The target is an SRPBCC family protein from an Actinomycetes bacterium.

Target sequence: MAELTTGSTEIAAAPDAVMRVLTDFGAYPEWAGVKTAEVRATDATGRPSEVEMTVSQMGFEAAYTLAYDYAPDDGGFSWTTKEATGVVKDVQGSYVLQPDGQGTNVTYELALELTISLPGFLKRQAEKQVISMALEGLKQRVEGT

The binding site took in two main stretches, M58 to E61 and I116 to A126, the latter running from a loop into a helix. The binder was an antibody Fv.

Starting design: VH: QVQLVQSGAEVKKPGESVKVSCKASGYTFTDYNIHWVRQAPGQGLEWMGWIDPSSGSTQYNEKFKGRVTITADKSTSTAYMELSSLRSEDTAVYYCARETDTGLYWGQGTTVTVSS VL: DIQMTQSPSSLSASVGDRVTITCKASQNINYYLAWYQQKPGKAPKLLISSFNILQSGVPSRFSGSGSGTDFTLTISSLQPEDFATYFCQQLYNAPLTFGQGTKVEIK

Structure prediction before any mutation:
Amino acid sequence: MAELTTGSTEIAAAPDAVMRVLTDFGAYPEWAGVKTAEVRATDATGRPSEVEMTVSQMGFEAAYTLAYDYAPDDGGFSWTTKEATGVVKDVQGSYVLQPDGQGTNVTYELALELTISLPGFLKRQAEKQVISMALEGLKQRVEGT
Amino acid sequence: QVQLVQSGAEVKKPGESVKVSCKASGYTFTDYNIHWVRQAPGQGLEWMGWIDPSSGSTQYNEKFKGRVTITADKSTSTAYMELSSLRSEDTAVYYCARETDTGLYWGQGTTVTVSS
Amino acid sequence: DIQMTQSPSSLSASVGDRVTITCKASQNINYYLAWYQQKPGKAPKLLISSFNILQSGVPSRFSGSGSGTDFTLTISSLQPEDFATYFCQQLYNAPLTFGQGTKVEIK
């Protein structure tokens, strides 16, 4: 069974405002816990479809290119790994946005595959920390503008 | 509250096998890997492997590959370690341990003596 | 395999002494290090997780420090019950190797 780690938060902004922050990948180093982020490809509508990122977090060094698939109606997006180097072998996940009154419920799902044999509990704790940082950073970024 | 209770001491002859049990209680058995570690008399600690009880997936120290088998029974919340083709240098205390954040909580140990 | 080297292998100390034990990893293990205390005939006891997190019920005279490859266990004022063997373990990458141990003896 695929093991996805999940977290959610409520953001005091409409889904389109949340989506604008989420799709601004060039700004991710300012809030999302990545070191660099560069758009490598766009889809036919001009949205980023492949993004190269580097991460230096919790003592882990990794570089990867993610392929993005967008949900309709500002519903979020999912990703799979096109290429990866370093301690991360595969990164899969999604943001799911659902309207909630005048705000948005954001659900983040993440699954990591590592090149090292880390005990299973520790890998799950690392995933939870990544999710917590990302959701907290997203909330602050959206609500603070 | 977390308890790991191991089976009793064993005396074996070279060439035989031993199977040590580890009964877990006080937590959800399938949430944490169970590790096996041994300690020869007067010696340090040697990691043997782990099992993920939810999937049955294992990882072994290459030093024991082919001789060690780690299993788990979800219905009884019990992990097992079997070591085959015993030699005198396998005389040791064998521990099961549950992982935590970064570290292990240990069972009481099981003494295995291999003598001719 | 990641080799863990402890120093010293043994030491003699008096009650009240400050004791320092070091553990060196052959490669970066981030914060994935634990310290254990073992008394004769007993199972190891977890003292410190994640290199510097003191476990519940462990006296505050114990502390951990370090980063990456070099880690230190400190006992600020040695007590009679602290005479034991101490082990470090890396939990970064299997096989999850231990240091060879440091025996702390009464002077």

All structures and effects on binding described here were computed by a predictive model, not measured. Each variant was made from the template, the best design up to that point. Binder residues are marked VH or VL and numbered sequentially along each chain; unmarked residues belong to the target.

## Variant 1: VH 52 and VL 96

The first variant combined VH D52->L with VL L96->G. The aspartate had no consistent target contact, while the VL leucine grazed S117 and P119. The pair was predicted to be harmful, and the starting design remained the template. The model could no longer place the antibody with confidence. Glycine may have loosened CDR-L3, but either edit could have been responsible.

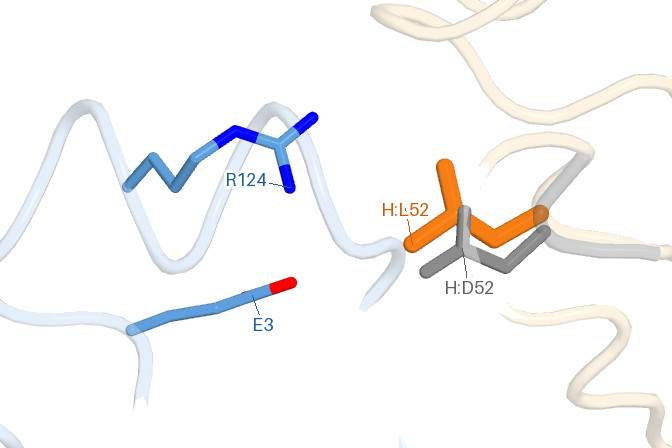
VH D52->L overlaid on the template's pose near E3 and R124, with the old side chain gray, the new one orange and target residues blue. Dashes in these pictures mark polar contacts in a single prediction; the text counts only contacts that most of the models share.

## Variant 2: VH 32 and 33

VH Y32->E replaced a ring that rested against F121, and VH N33->D changed a residue that brushed G120. The prediction marked these edits as harmful, and no reliable binding geometry emerged. Two new negative charges may have been a poor match for this nonpolar stretch.

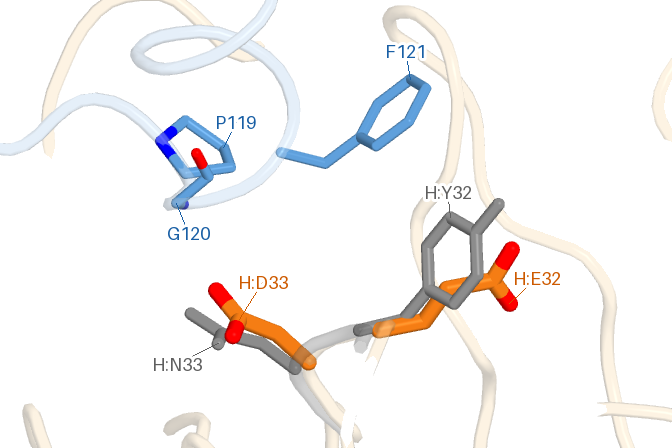
VH Y32->E and VH N33->D overlaid on the template's pose, with P119, G120 and F121.

## Variant 3: VH 99 and VL 32

Next came VH E99->F and VL Y32->M. The glutamate lay against P119 and F121 and hydrogen-bonded to the backbone of G120 and F121; the tyrosine touched F60, L118 and L122. Replacing both was predicted to be harmful, leaving the complex uncertain. Phenylalanine cannot make those hydrogen bonds and methionine lacks a broad, flat ring, so either loss could have mattered.

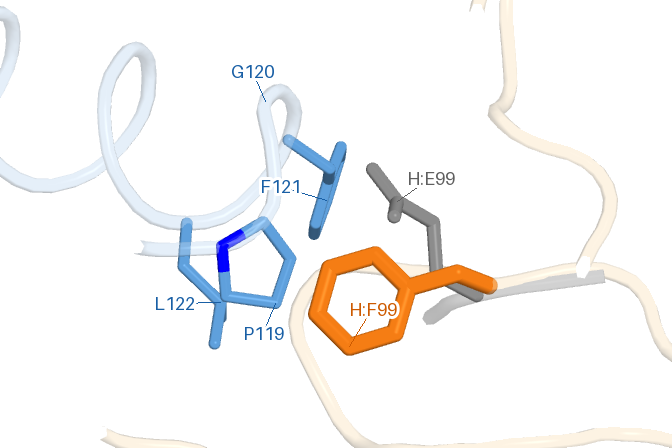
VH E99->F overlaid on the template's pose, with P119 through L122.

## Variant 4: VH 33

VH N33->D was then tried alone, at the position that skimmed G120. Even by itself it was predicted to be harmful, with no dependable pose. A charge held so close to the backbone may have sat badly, though the faint original contact explained little.

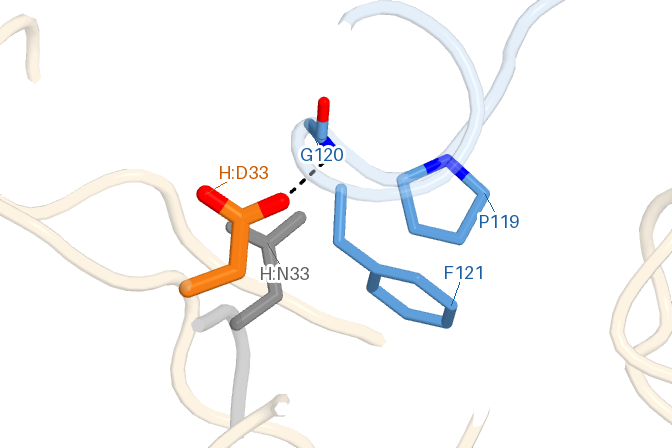
VH N33->D beside P119, G120 and F121.

## Variant 5: VL 93

VL N93->Q lengthened a residue that leaned on I116 and hydrogen-bonded to the backbone of S117. The model judged the edit harmful and could not settle on a bound arrangement. Glutamine keeps the amide but adds a carbon, which suggests that reach mattered here.

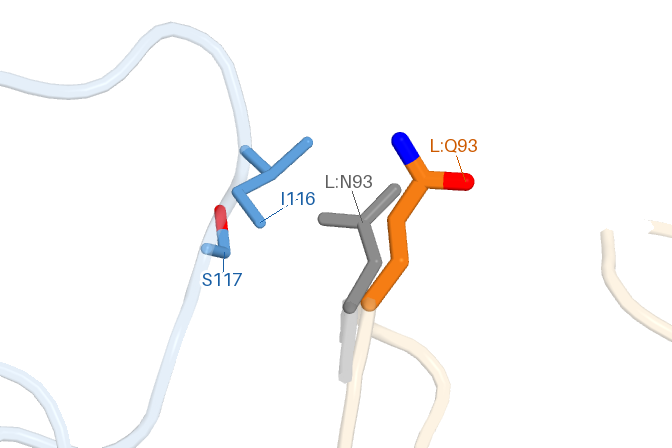
VL N93->Q overlaid on the template's pose, with I116 and S117.

## Variant 6: VH 32 and VL 30

VH Y32->P removed the ring touching F121, while VL N30->F replaced a hydrogen-bond partner of the M58 backbone. Together they were predicted to be helpful, and both entered the template.

The phenylalanine lay against G59 and E61, whereas the proline only grazed F121. VL Y31 now touched M58, and VL Y32 and VL Y92 hydrogen-bonded to the backbones of M58 and G59, respectively. VH E99 lost its bond to F121, and VL L91 its contact with P119. A closer fit around the M58 loop probably outweighed those losses, although neither edit was tested alone.

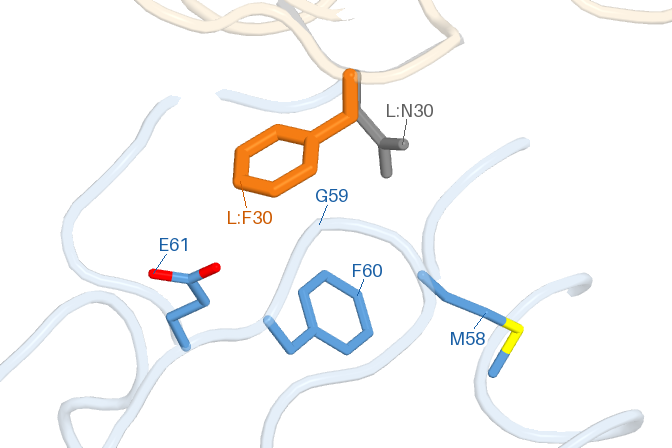
VL N30->F beside M58, G59, F60 and E61.

## Variant 7: VL 51

VL F51->P changed a CDR-L2 residue with no lasting target contact. This edit was predicted to be helpful and was carried forward.

The proline made no steady contact either, but the interface shifted. VH E99 regained its bond to F121, VL L91 returned to P119, and the backbone of VH D101 hydrogen-bonded to Q125. Meanwhile VH D31 lost a backbone bond to R124, VL F30 left E61, and VL Y92 no longer packed against G59. The benefit was presumably indirect, perhaps through loop shape.

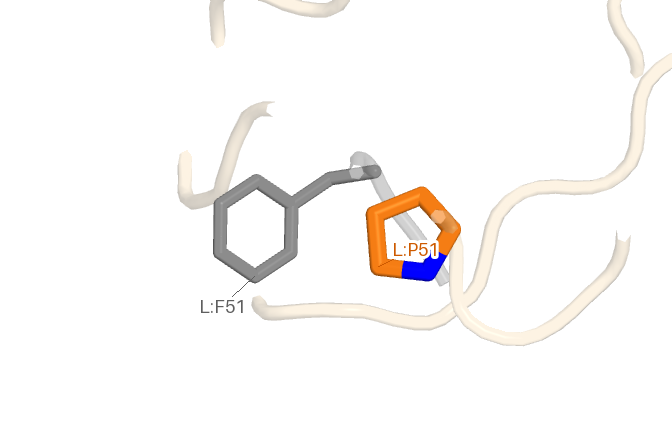
VL F51->P, with no target residue close enough to draw.

## Variant 8: VH 101

VH D101->R reversed the charge of the residue whose backbone bonded to Q125. The predicted effect was severely harmful, with no trustworthy placement of the antibody. A backbone bond does not require a particular side chain, so arginine's bulk, or repulsion from nearby R124 and K128, seemed the likelier cause.

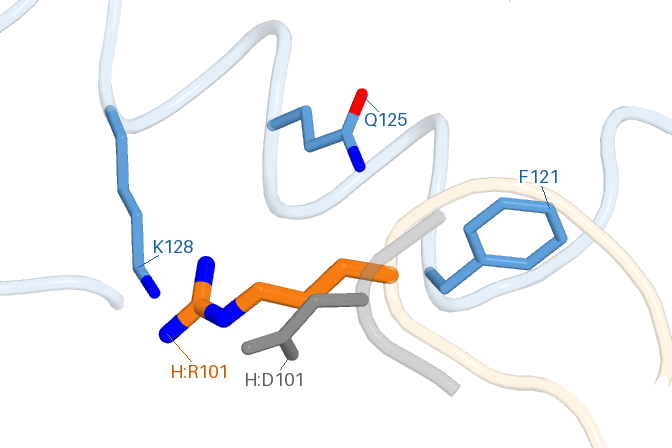
VH D101->R overlaid on the template's pose, with F121, Q125 and K128.

## Variant 9: VH 33

VH N33->E revisited the asparagine at the edge of G120. It was predicted to be harmless, and the template stayed unchanged. Glutamate touched G120 just as lightly, and VL Y32 gained packing against M58. Its longer side chain may have accommodated the charge better than aspartate had, though the template also differed by then.

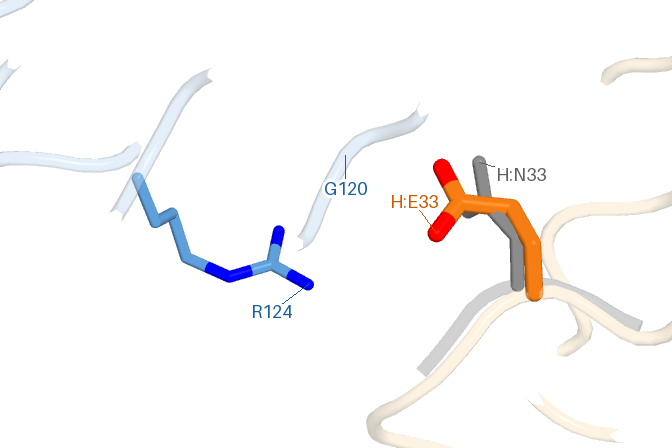
VH N33->E beside G120 and R124.

## Variant 10: VH 33 and 54

VH N33->E returned alongside VH S54->G. The asparagine brushed G120, and the serine had no regular target partner. Again the prediction was harmless, and neither edit was kept. This time the glutamate hydrogen-bonded to the G120 backbone, and VL Y32 again packed against M58. The new bond may only have repaid the cost of taking a charged group out of water.

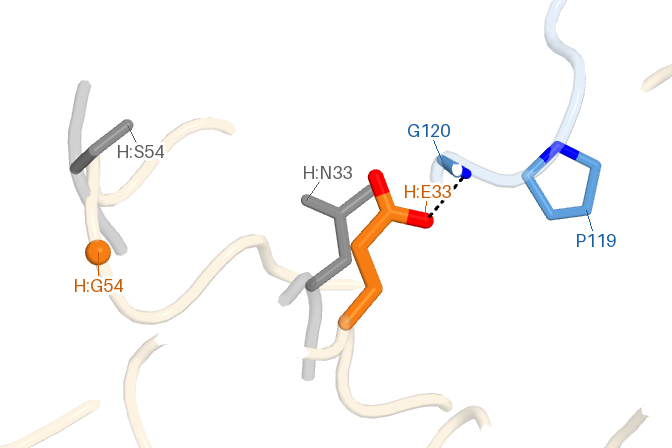
VH N33->E and VH S54->G, with P119 and G120.

## Variant 11: VH 50, 99 and 102

This variant carried VH W50->L, VH E99->Y and VH T102->L. The tryptophan covered S117, L118 and P119, and the threonine skimmed F121 and Q125. The glutamate touched F121, bonded to its backbone and formed a salt bridge with R124.

The trio was predicted to be very harmful, and no convincing complex formed in the model. Losing both a large aromatic surface and a charged anchor was a plausible cause, but the edits' shares could not be separated.

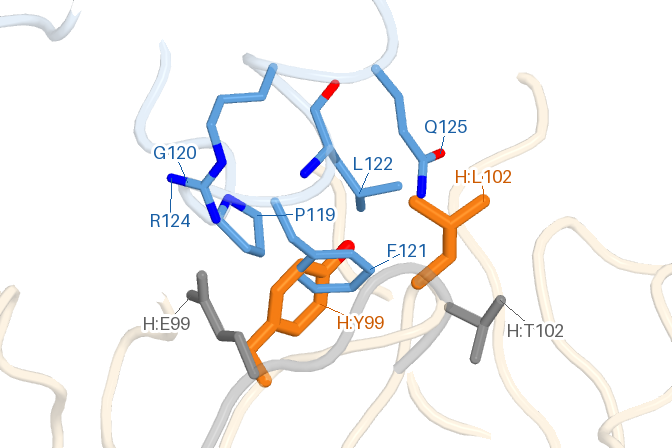
VH E99->Y and VH T102->L overlaid on the template's pose, with P119 through L122, R124 and Q125.

## Variant 12: VH 99, VH 102 and VL 30

VH E99->T shortened the partner of F121 and R124, VH T102->Y enlarged the residue grazing F121 and Q125, and VL F30->A removed the ring on G59. The model rated the combination strongly harmful and left the pose unresolved. As in the earlier replacements of VH E99, the missing carboxylate was a suspect, though it was never removed alone.

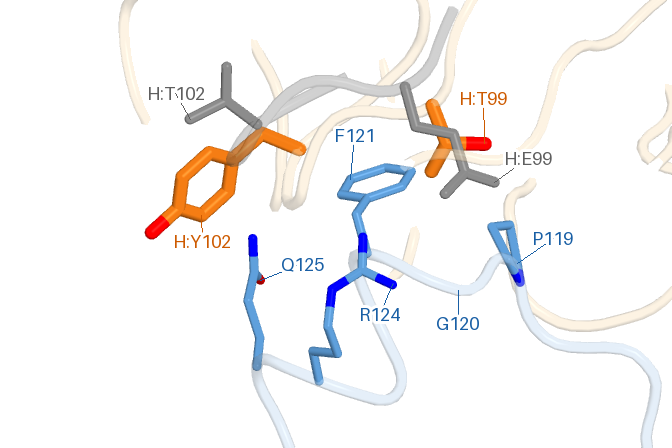
VH E99->T and VH T102->Y overlaid on the template's pose, with P119 through F121, R124 and Q125.

## Variant 13: VH 101 and VL 30

VH D101->E altered the residue bonded to Q125, and VL F30->I the one resting on G59. These edits were predicted to be harmless but were not adopted. The backbone bond to Q125 survived, and isoleucine touched G59 and F60, while M58 lost its packing with VL Y31 and its bond to VL Y32. Keeping one position acidic and the other hydrophobic apparently sufficed.

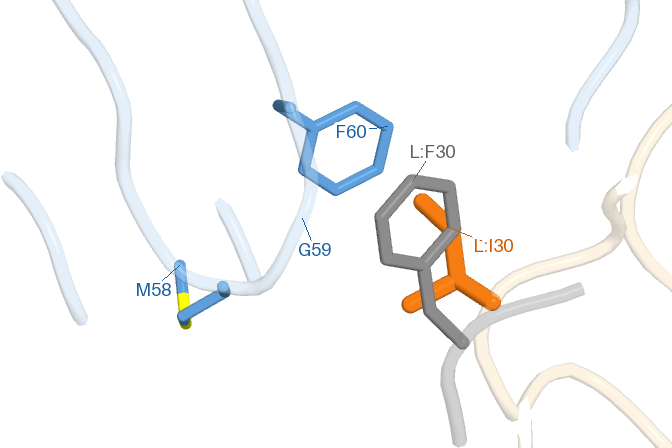
VL F30->I beside M58, G59 and F60.

## Variant 14: VH 53, VH 104 and VL 31

VH P53->I and VH L104->Y changed residues without stable target contacts, and VL Y31->F took the hydroxyl off a ring touching M58. Predicted to be helpful, the set became the new template.

VH Y104 reached F121, VL F31 stayed on M58, and VH I53 found no steady partner. VH H35 also gained packing against P119, as did VL Y32 against M58. The new aromatic contact with F121 was an attractive explanation, but no variant isolated it.

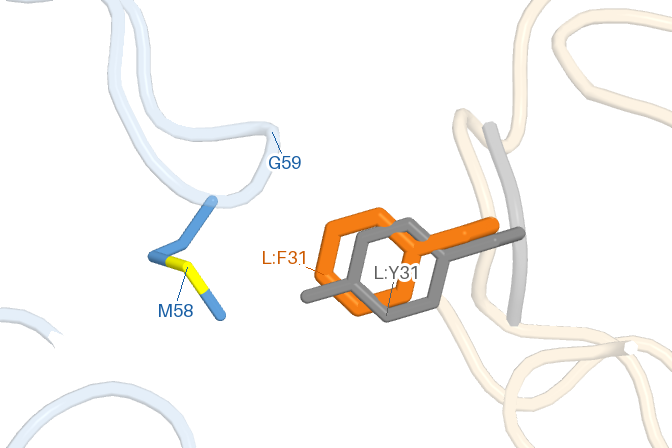
VL Y31->F beside M58 and G59.

## Variant 15: VH 103 and VL 31

VH G103->V added a side chain where glycine had brushed F121, and VL F31->M replaced the ring against M58. The pair came out as harmful in the prediction and was dropped. Methionine still touched M58, but valine made no consistent contact. VH H35 and VH E99 both lost hold of P119, and the latter also lost its bond to G120. The branched valine may have distorted CDR-H3, although the methionine could have contributed.

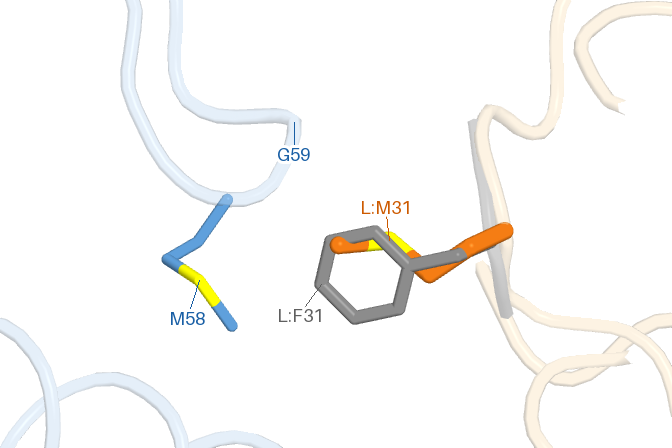
VL F31->M beside M58 and G59.

## The resulting design

Variant 14 was the best overall, with predicted binding far better than at the start. It carried VH Y32->P, VH P53->I, VH L104->Y, VL N30->F, VL Y31->F and VL F51->P, and its interface was modelled with confidence.

Final design: VH: QVQLVQSGAEVKKPGESVKVSCKASGYTFTDPNIHWVRQAPGQGLEWMGWIDISSGSTQYNEKFKGRVTITADKSTSTAYMELSSLRSEDTAVYYCARETDTGYYWGQGTTVTVSS VL: DIQMTQSPSSLSASVGDRVTITCKASQNIFFYLAWYQQKPGKAPKLLISSPNILQSGVPSRFSGSGSGTDFTLTISSLQPEDFATYFCQQLYNAPLTFGQGTKVEIK

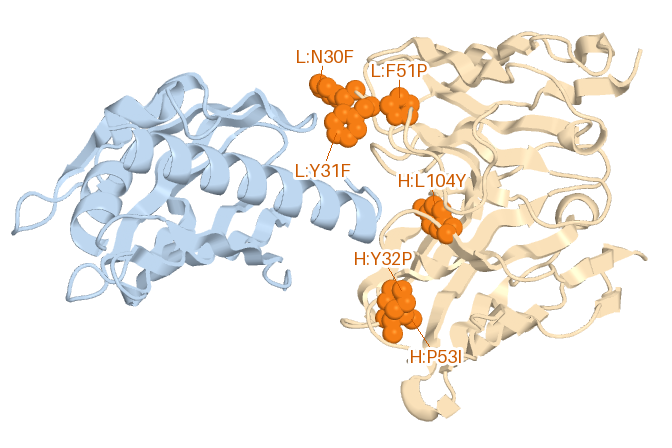
The final complex, with the target pale blue, the binder pale orange and side chains that differ from the start as orange spheres.

## What this target wants

The predictions favored a binder that surrounded I116 through L122 with nonpolar surfaces while hydrogen-bonding to its backbone. VH W50 covered S117 to P119, with VH H35, VL L91 and VL L96 also around P119 and aromatic VH Y104 against F121. Acidic VH E99 bonded to G120 and F121, while the short amide residue VL N93 and the backbone of VL A94 held S117.

At the M58 loop, the favored designs had hydrophobic side chains at VL 30, either phenylalanine or isoleucine, and an aromatic ring at VL 31. VL Y32 and VL Y92 bridged the two stretches of the site.

The clearest things to avoid, each predicted to be harmful alone, were arginine in place of an acid at VH 101, glutamine at VL 93 and aspartate at VH 33. Combined edits also argued, less directly, against replacing VH E99, VH W50 or VL Y32, and against adding bulk at VH G103.